# Editing a minibinder against cubilin

The target was cubilin from Folsomia candida.

Target sequence: MWHMFSNILVTTCGGYIVASSGTINFQVGGSIRADMRCIWTLKAPAQNQRFVLVSSGLKESDGLYLTDFGYAAAGPGAQTRVTTVGQNYTLPSKNVFITLNVGHAPRMGFSLQFFSSGPDNYQMLTGLAALTGVKGNYSYPVGGGQYNNSVIDWFTLCPSTPSQPTLRFTRVDVEYNADCNFDSVRTYTWFNNQFSEVARFCGTTIPPSLTLPEGLGLIRFNSDSTDTRTGFDFEWE

Starting binder sequence: MEPTVIVNILGNQFELTEDQFESYSQFYNVLEERYRQRGGRYTEEDEEEDKKLLEKHSKKFIEYLEEQEQ

Co-folded model of the target and the binder:
């Protein structure tokens, strides 16, 4: 059995990272624009993630947060604020949201290392999408048709400029169940430095639109082992 | 002793040795296996039960940590 080691360098605001180890160097040697919001999503090969802040120009009014997906990718779980250079922070989750929330004044950049360790546990997380446009739309499944059974797919919303964008579903066709226990869509907002579930729905009813009060949002879709439908469409602006 | 790791347990940050973190984290394997055994059918009741199991494990682990302090 060959052991593969993957080490990646990430310099963008947010994005989808598939790696066993690496570094996020965000604006190191430069400045972070005021009110910047970024979400990096890490999908790693092993159960445990360790993060080390190597350098940081962030201040008390700024936040760098680690949020696990919880067991079985059930949703945003325990949250850890990263503040201390040299300190190791760990999460027992193969998947982690890394969220940057910068205050009203520009800040100097930071460097964050991450490492994966522990058992290579099975997890049902099947897809991730990072949506960063000022405004946009998205259709699920990609390419049309019906969604797959037994998926857990996540979508991160991190629009680059609007202060409070609105998320609106324009089509919903998801297996109906009275409690949405089979297939469901869940939506989350970022407020008070954490993600909170704000809606859970299935069937064909369009939910009310959702303001993202600090510009960040999450969408989770899961399907069970039977019965598929044509999915959903949403837009943000 | 040298390096420790920070972990969030039930909304609080704890400083653990790597051996302590490994011990705590093993319960997540149990929960992942429970999900896998359900063949992808994971109801709201199953999710709530597993959240309660994790909460119970976490409280016992916090008690263990407190007993190690003087």
């Amino acid at each position: 059995m060959w052991h593969m080691f993957s080490n990646i360098l990430v310099t963008t605001c947010g994005g989808y990272i598939v790696a066993s180890s690496g570094t996020i160097n965000f604006q190191v040697g430069g400045s972070i624009r005021a009110d910047m919001r970024c979400i990096w999503t890490l999908k790693a090969p092993a159960q445990n993630q360790r993060f080390v802040l190597v350098s940081s120009g962030l201040k008390e009014s700024d936040g760098l947060y680690l949020t696990d997906f919880g067991y079985a990718a059930a949703g945003p779980g325990a949250q850890t604020r990263v503040t201390t250079v040299g300190q190791n922070y760990t999460l027992p989750s193969k998947n982690v949201f890394i969220t940057l929330n910068v205050g009203h004044a520009p800040r100097m950049g930071f460097s964050l290392q991450f490492f994966s360790s522990g058992p290579d546990n099975y997890q049902m997380l099947t897809g991730l999408a990072a949506l960063t446009g000022v405004k946009g739309n998205y259709s699920y499944p990609v390419g049309g048709g019906q969604y797959n059974n037994s998926v857990i797919d996540w979508f991160t919303l991190c629009p680059s400029t609007p202060s409070q964008p609105t998320l609106r579903f324009t089509r919903v066709d998801v297996e109906y169940n009275a409690d949405c226990n089979f297939d469901s869509v869940r939506t989350y907002t970022w407020f008070n430095n954490q993600f909170s579930e704000v809606a859970r729905f299935c069937g064909t009813t369009i939910p009310p639109s959702l303001t993202l009060p600090e510009g960040l949002g999450l969408i989770r879709f899961n399907s069970d082992s039977t019965d598929t439908r044509t999915g959903f469409d949403f837009e943000w602006e | 002793m040298e390096p420790t790791v920070i972990v969030n347990i039930l909304g609080n940050q704890f400083e653990l040795t790597e051996d302590q973190f490994e011990s705590y984290s093993q319960f997540y394997n149990v929960l992942e296996e429970r999900y896998r055994q359900r063949g992808g059918r994971y109801t709201e009741e199953d999710e709530e039960e597993d959240k309660k199991l994790l909460e119970k494990h976490s409280k016992k682990f916090i008690e263990y940590l407190e007993e190690q302090e003087q």

All structures and outcomes here were computed predictions, not measurements.

1. The first candidate carried E45L, in the binder's second helix, where Glu45 only grazed the target's Asn181. Set against the target, it showed no real change in predicted affinity, and the starting design remained the parent sequence. Leu45 found no lasting partner, suggesting that this position contributed little to the interface.

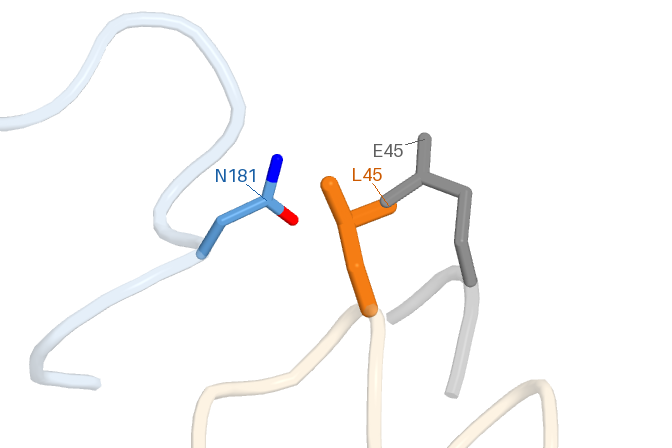
E45L beside target Asn181, with the old side chain in gray, the new one in orange and target residues in blue. These views use one predicted model apiece and draw its polar contacts as dashes; only those that persist from model to model count as bonds in the text.

2. L54M replaced a second-helix leucine that rested against the target's Tyr71. The candidate underperformed the parent sequence in the prediction and was dropped. Met54 still touched that tyrosine, but the binder's Glu47 and Asp50 lost their contacts with it, so the longer, more flexible side chain may have unsettled the local fit.

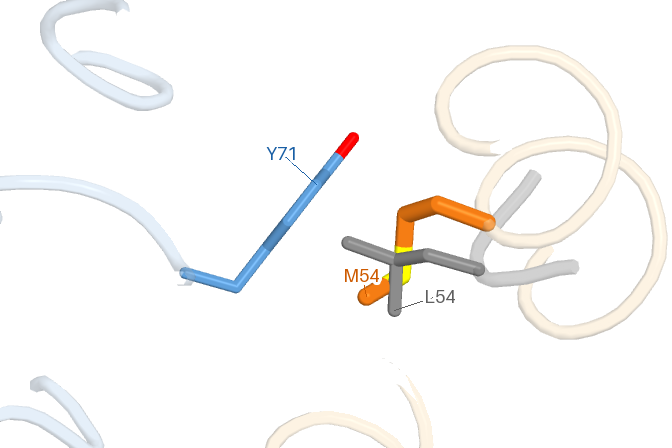
L54M beside target Tyr71.

3. I6T and L54R came together. Ile6, in the binder's first strand, lay against target Gln87 and Tyr89 and paired its backbone with Asn88 and Thr90, while Leu54 touched target Tyr71. This binder was predicted to engage less tightly than the parent sequence and was discarded. It could not be placed reliably. Both edits put polar groups at hydrophobic contacts, a plausible cost, but their effects could not be separated.

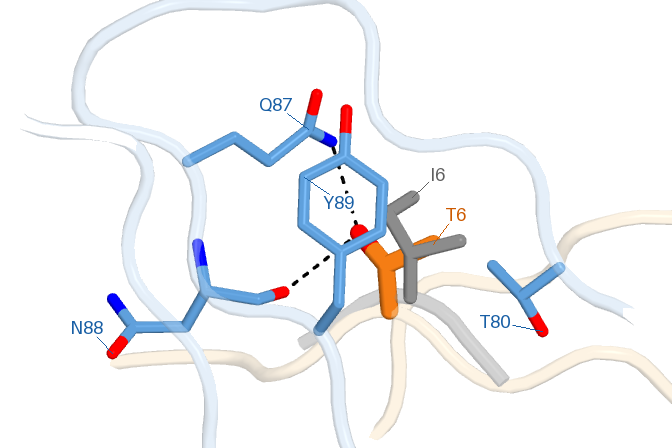
I6T near target Gln87, Asn88 and Tyr89.

4. S25H changed a first-helix serine that had a backbone hydrogen bond with the target's Gln47. The prediction flagged a large loss of affinity, so serine stayed. No dependable binding arrangement emerged, leaving only the guess that a histidine ring was too bulky here.

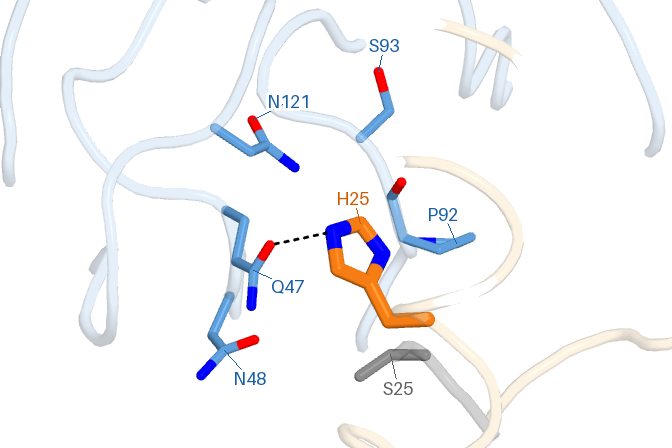
S25H near target Gln47, Asn48 and Pro92.

5. The next candidate combined V5S and R41E. Val5, on the strand, touched target Asn88 and Thr90, and Arg41, in a loop, leaned on target Phe182 and formed a salt bridge with Asp224. Modelled engagement improved greatly, and this became the parent sequence. Ser5 hydrogen-bonded to the target backbone from Asn88 to Thr90 and to the Thr90 side chain, whereas Glu41 sat near the similarly charged Asp224. A small hydroxyl on a polar strand edge looked the likelier benefit, though this pair alone could not establish that.

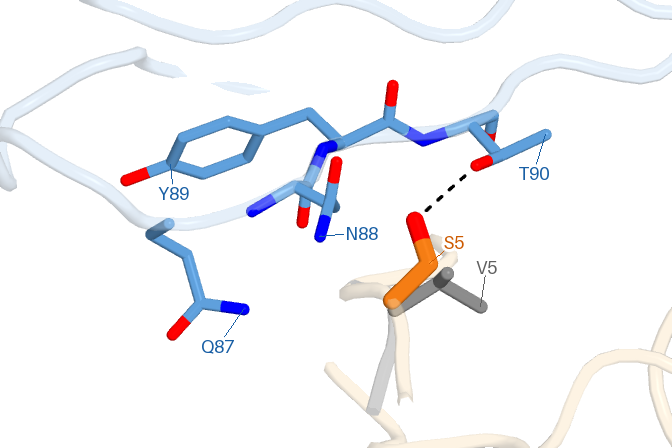
V5S alongside target Asn88, Tyr89 and Thr90.

6. S25M and Y28K altered the first helix, where Ser25 hydrogen-bonded to target Gln47 and Tyr28 lay against target Pro92. Following these edits, the target was expected to be bound far worse than by the parent sequence, and neither was kept. Met25 touched target Gln47 and Pro92, Lys28 hydrogen-bonded to that proline's backbone, and the binder's Phe21 lost contact with target Leu91. Added bulk at 25, the missing ring at 28, or both could have been responsible.

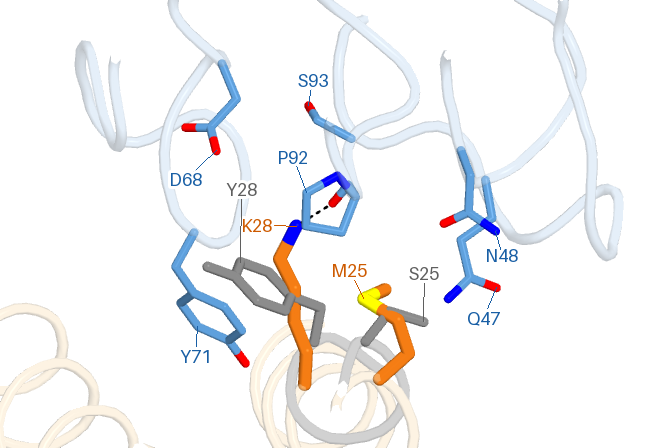
S25M and Y28K near target Gln47, Tyr71 and Pro92.

7. Q26H changed a first-helix residue with no stable target contact, and E47M removed a second-helix glutamate that touched target Ala74 and formed salt bridges with Arg186 and Arg200. The pair left predicted affinity about the same, and the parent sequence stood. Met47 kept the Ala74 contact, while the binder's Glu44 picked up salt bridges to target Arg186 and Arg220, perhaps compensating for the lost charge.

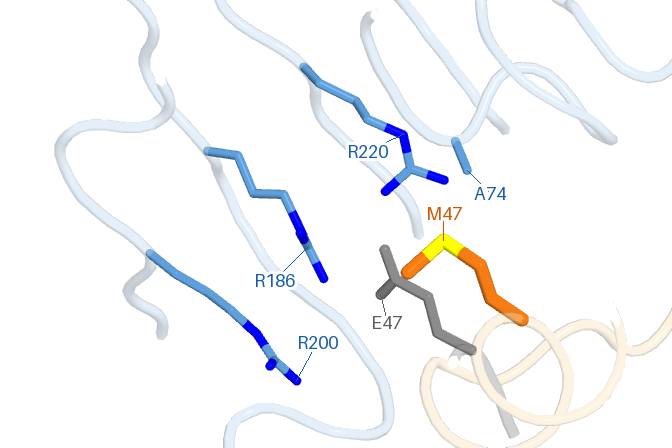
E47M near target Ala74, Arg186, Arg200 and Arg220.

8. N29L replaced a first-helix asparagine that hydrogen-bonded to the target's Asn121. The candidate was predicted to outperform the parent sequence and took its place. Leu29 nestled against target Gln47, Pro119 and Asn121. This broader contact may explain the gain, which came even though the binder's Ser5 lost its hydrogen bonds to the target backbone.

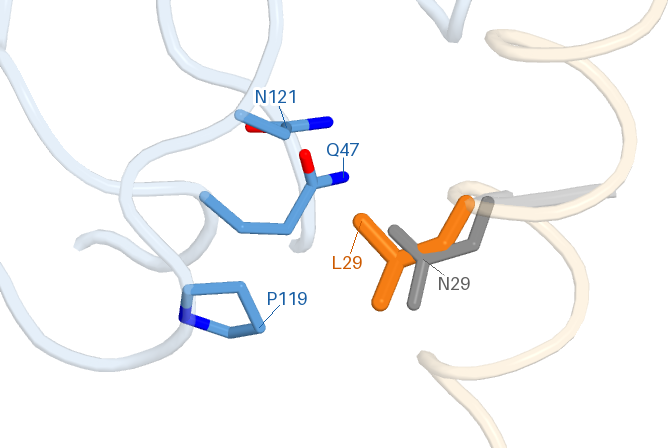
N29L among target Gln47, Pro119 and Asn121.

9. S5V restored the original strand residue, removing a serine that touched target Asn88 and hydrogen-bonded to Thr90. The modelled binder engaged less tightly than the parent sequence, so Ser5 stayed. Valine touched both target residues but had no hydroxyl to offer. This reversal isolated position 5 and supported the idea that serine had contributed to the earlier gain.

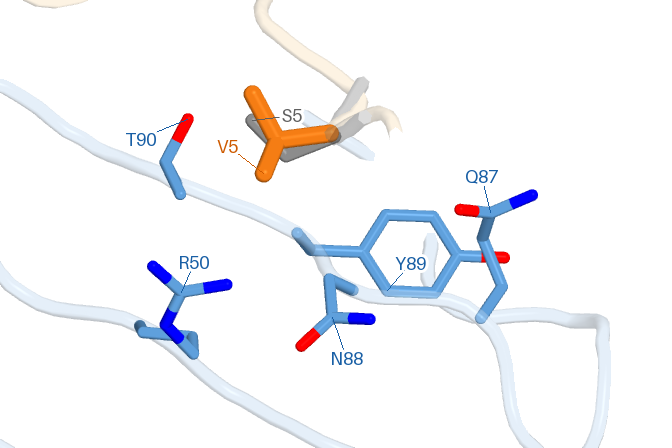
S5V near target Arg50, Asn88 and Thr90.

10. L31W enlarged a first-helix leucine that sat against the target's Tyr71. The prediction pointed to a large drop in affinity, and the edit was set aside. Trp31 made a backbone hydrogen bond with Tyr71 but rested on target Ala72 instead. The binder's Tyr28 and Leu29 also lost their respective contacts with target Tyr71 and Asn121, suggesting that the big ring disturbed the helix's seating.

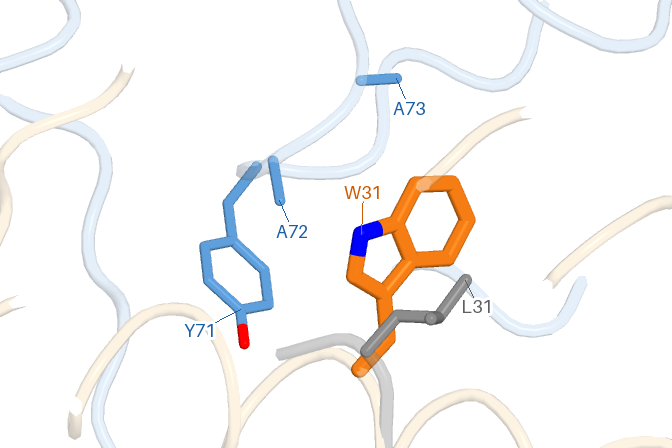
L31W beside target Tyr71, Ala72 and Ala73.

11. L29D put an acid where leucine had touched target Gln47, Pro119 and Asn121. Computed engagement was reduced relative to the parent sequence, which kept Leu29. Asp29 only hydrogen-bonded to Asn121, much as the original asparagine had, and the binder's Ser5 regained its bonds to the target backbone. Lost packing or the cost of partly burying a charge may have outweighed those bonds.

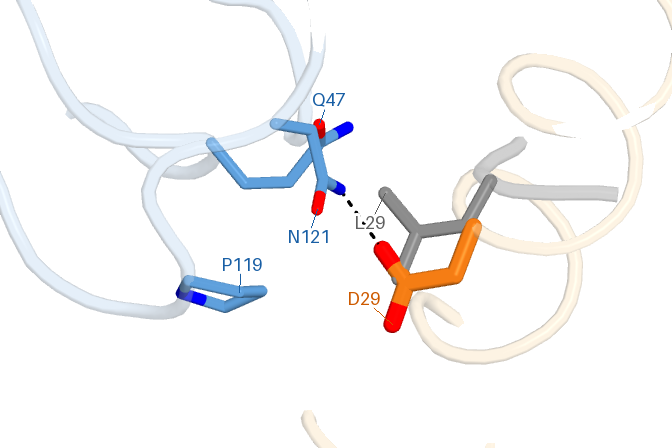
L29D among target Gln47, Pro119 and Asn121.

12. E41G removed a loop side chain that hydrogen-bonded to target Ser225 and lay near the negative charge of Asp224. After this edit, the target was expected to be bound about as well as before, and Glu41 stayed. Gly41 had no persistent contact, while the binder's Glu44 gained hydrogen bonds to target Asn181 and Ser184. The glutamate at 41 therefore seemed dispensable.

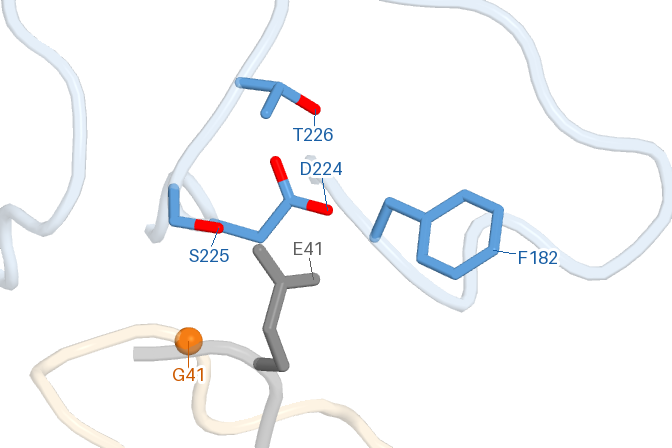
E41G near target Phe182, Asp224 and Ser225.

13. E32M replaced a first-helix glutamate that hydrogen-bonded to target Asn121 and touched Met124. Predicted affinity was essentially unchanged, so the edit was not adopted. Met32 lay against target Tyr122 and Met124, and the binder's Leu54 lost touch with target Tyr71. Exchanging a polar contact for a greasy one appeared to be an even trade.

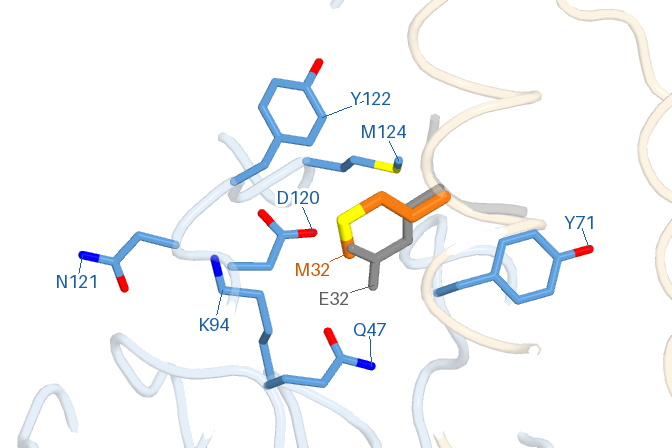
E32M near target Asn121, Tyr122 and Met124.

14. E41Q and Y42V changed neighboring loop residues. Glu41 bonded to target Ser225 beside Asp224, and Tyr42 only brushed target Tyr71 and Asn181. The candidate fell short of the parent sequence in the prediction and was dropped. Gln41 touched target Phe182 and hydrogen-bonded to Asp224, and Val42 paired its backbone with Asn181. These new contacts did not explain the decline, although the binder's Glu44 did lose a salt bridge to target Arg200.

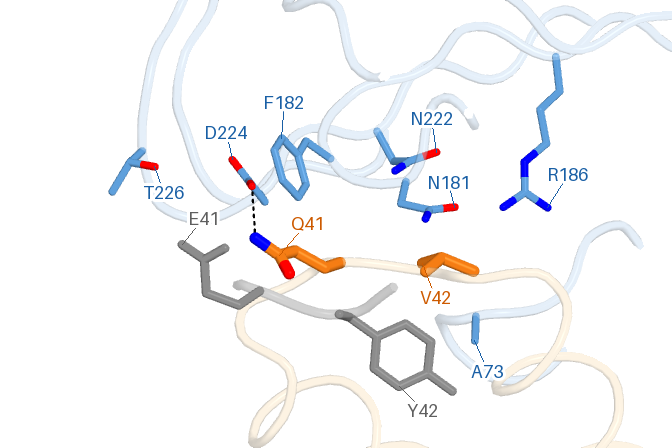
E41Q and Y42V near target Asn181, Phe182 and Asp224.

15. E32S shortened the first-helix glutamate that contacted target Asn121 and Met124. This binder was predicted to hold the target more tightly and became the parent sequence. Ser32 tucked against target Asn121 and hydrogen-bonded to the backbone of Tyr122. Since uncharged methionine had brought no gain, a short side chain probably mattered more than simply removing the charge.

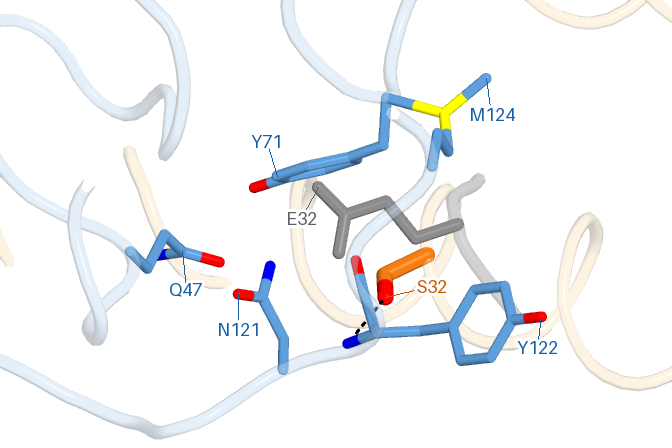
E32S near target Asn121, Tyr122 and Met124.

16. L29S and S32A came together in the first helix. Leu29 touched target Pro119 and Asn121, while Ser32 touched Asn121 and bonded to the target's Tyr122 backbone. The prediction signalled little effect on affinity, and the parent sequence was retained. Ser29 hydrogen-bonded to target Gln47 and Asn121, and Ala32 still touched Asn121. Hydrogen bonds may have substituted for leucine's packing, and smallness may have sufficed at 32, though opposing effects could also have cancelled.

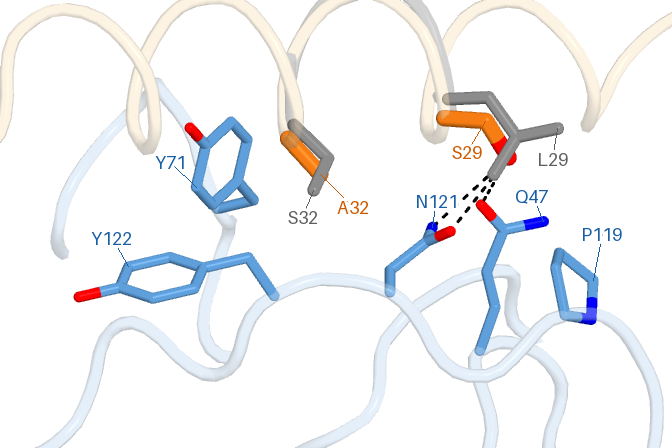
L29S and S32A near target Gln47, Pro119, Asn121 and Tyr122.

17. F21K replaced a first-helix phenylalanine seated against target Asn48, Thr90, Leu91 and Pro92. Predicted engagement fell sharply relative to the parent sequence, so Phe21 stayed. The candidate had no trustworthy placement on the target. A flexible, charged lysine was probably a poor substitute for a broad nonpolar ring on this patch.

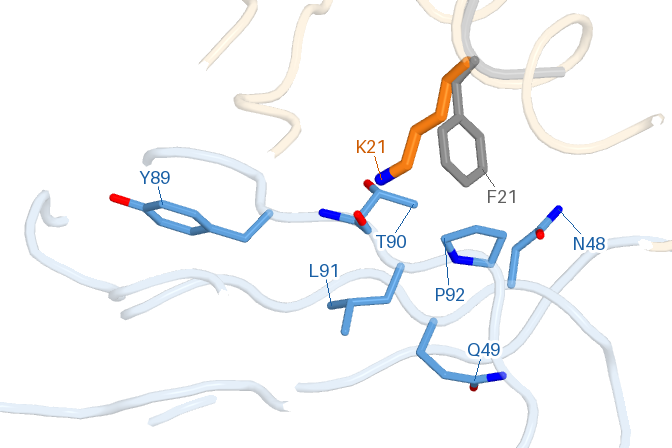
F21K, laid onto the earlier design's pose, near target Asn48, Thr90, Leu91 and Pro92.

18. I6V trimmed the strand isoleucine that touched target Gln87 and Tyr89 and paired its backbone with Asn88 and Thr90. With this edit, the target was expected to be bound about as well as by the parent sequence, which kept Ile6. Val6 preserved those contacts, suggesting that a smaller branched, hydrophobic side chain could do the same job.

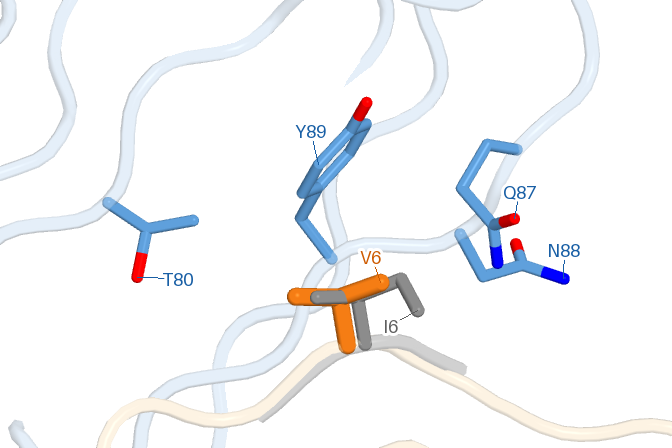
I6V near target Gln87, Asn88 and Tyr89.

The best design overall was candidate 15, which carried V5S, N29L, E32S and R41E. It was predicted to bind far better than the starting design, and its interface was modelled with confidence.

Final binder sequence: MEPTSIVNILGNQFELTEDQFESYSQFYLVLSERYRQRGGEYTEEDEEEDKKLLEKHSKKFIEYLEEQEQ

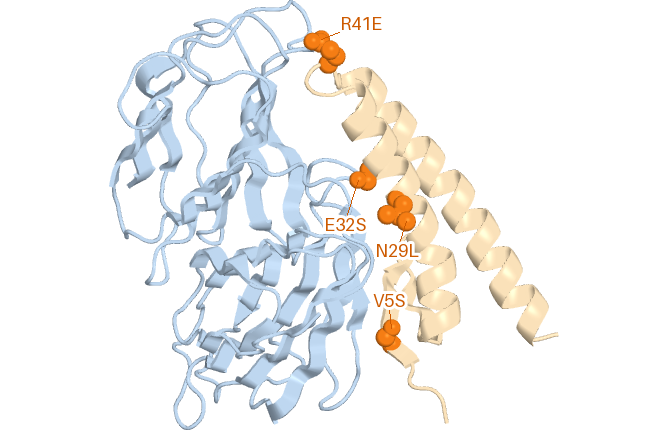
The whole final complex, with the target in pale blue, the binder in pale orange and side chains that differ from the start as orange spheres.

The predictions favored a binder strand paired with the target's backbone at Asn88 and Thr90, with a hydrogen-bonding serine at position 5 and a branched hydrophobic residue, isoleucine or valine, at 6.

Along the binder's first helix, they favored an aromatic ring at 21 against target Leu91 and Pro92, a small serine at 25 beside target Gln47, and leucine at 31 against target Tyr71. The binder's Tyr28 touched both Tyr71 and Pro92 but was never edited alone. Facing target Asn121, position 32 did best with a short side chain, and position 29 did better with leucine than with asparagine or aspartate, although serine at 29 paired with alanine at 32 did about as well.

Binder positions 41, 45 and 47 were more forgiving, though keeping an acid near target Arg186 and Arg200 may have helped. The changes to avoid, according to the predictions, were lysine at 21, bulk at 25, tryptophan at 31, aspartate at 29 and methionine in place of Leu54.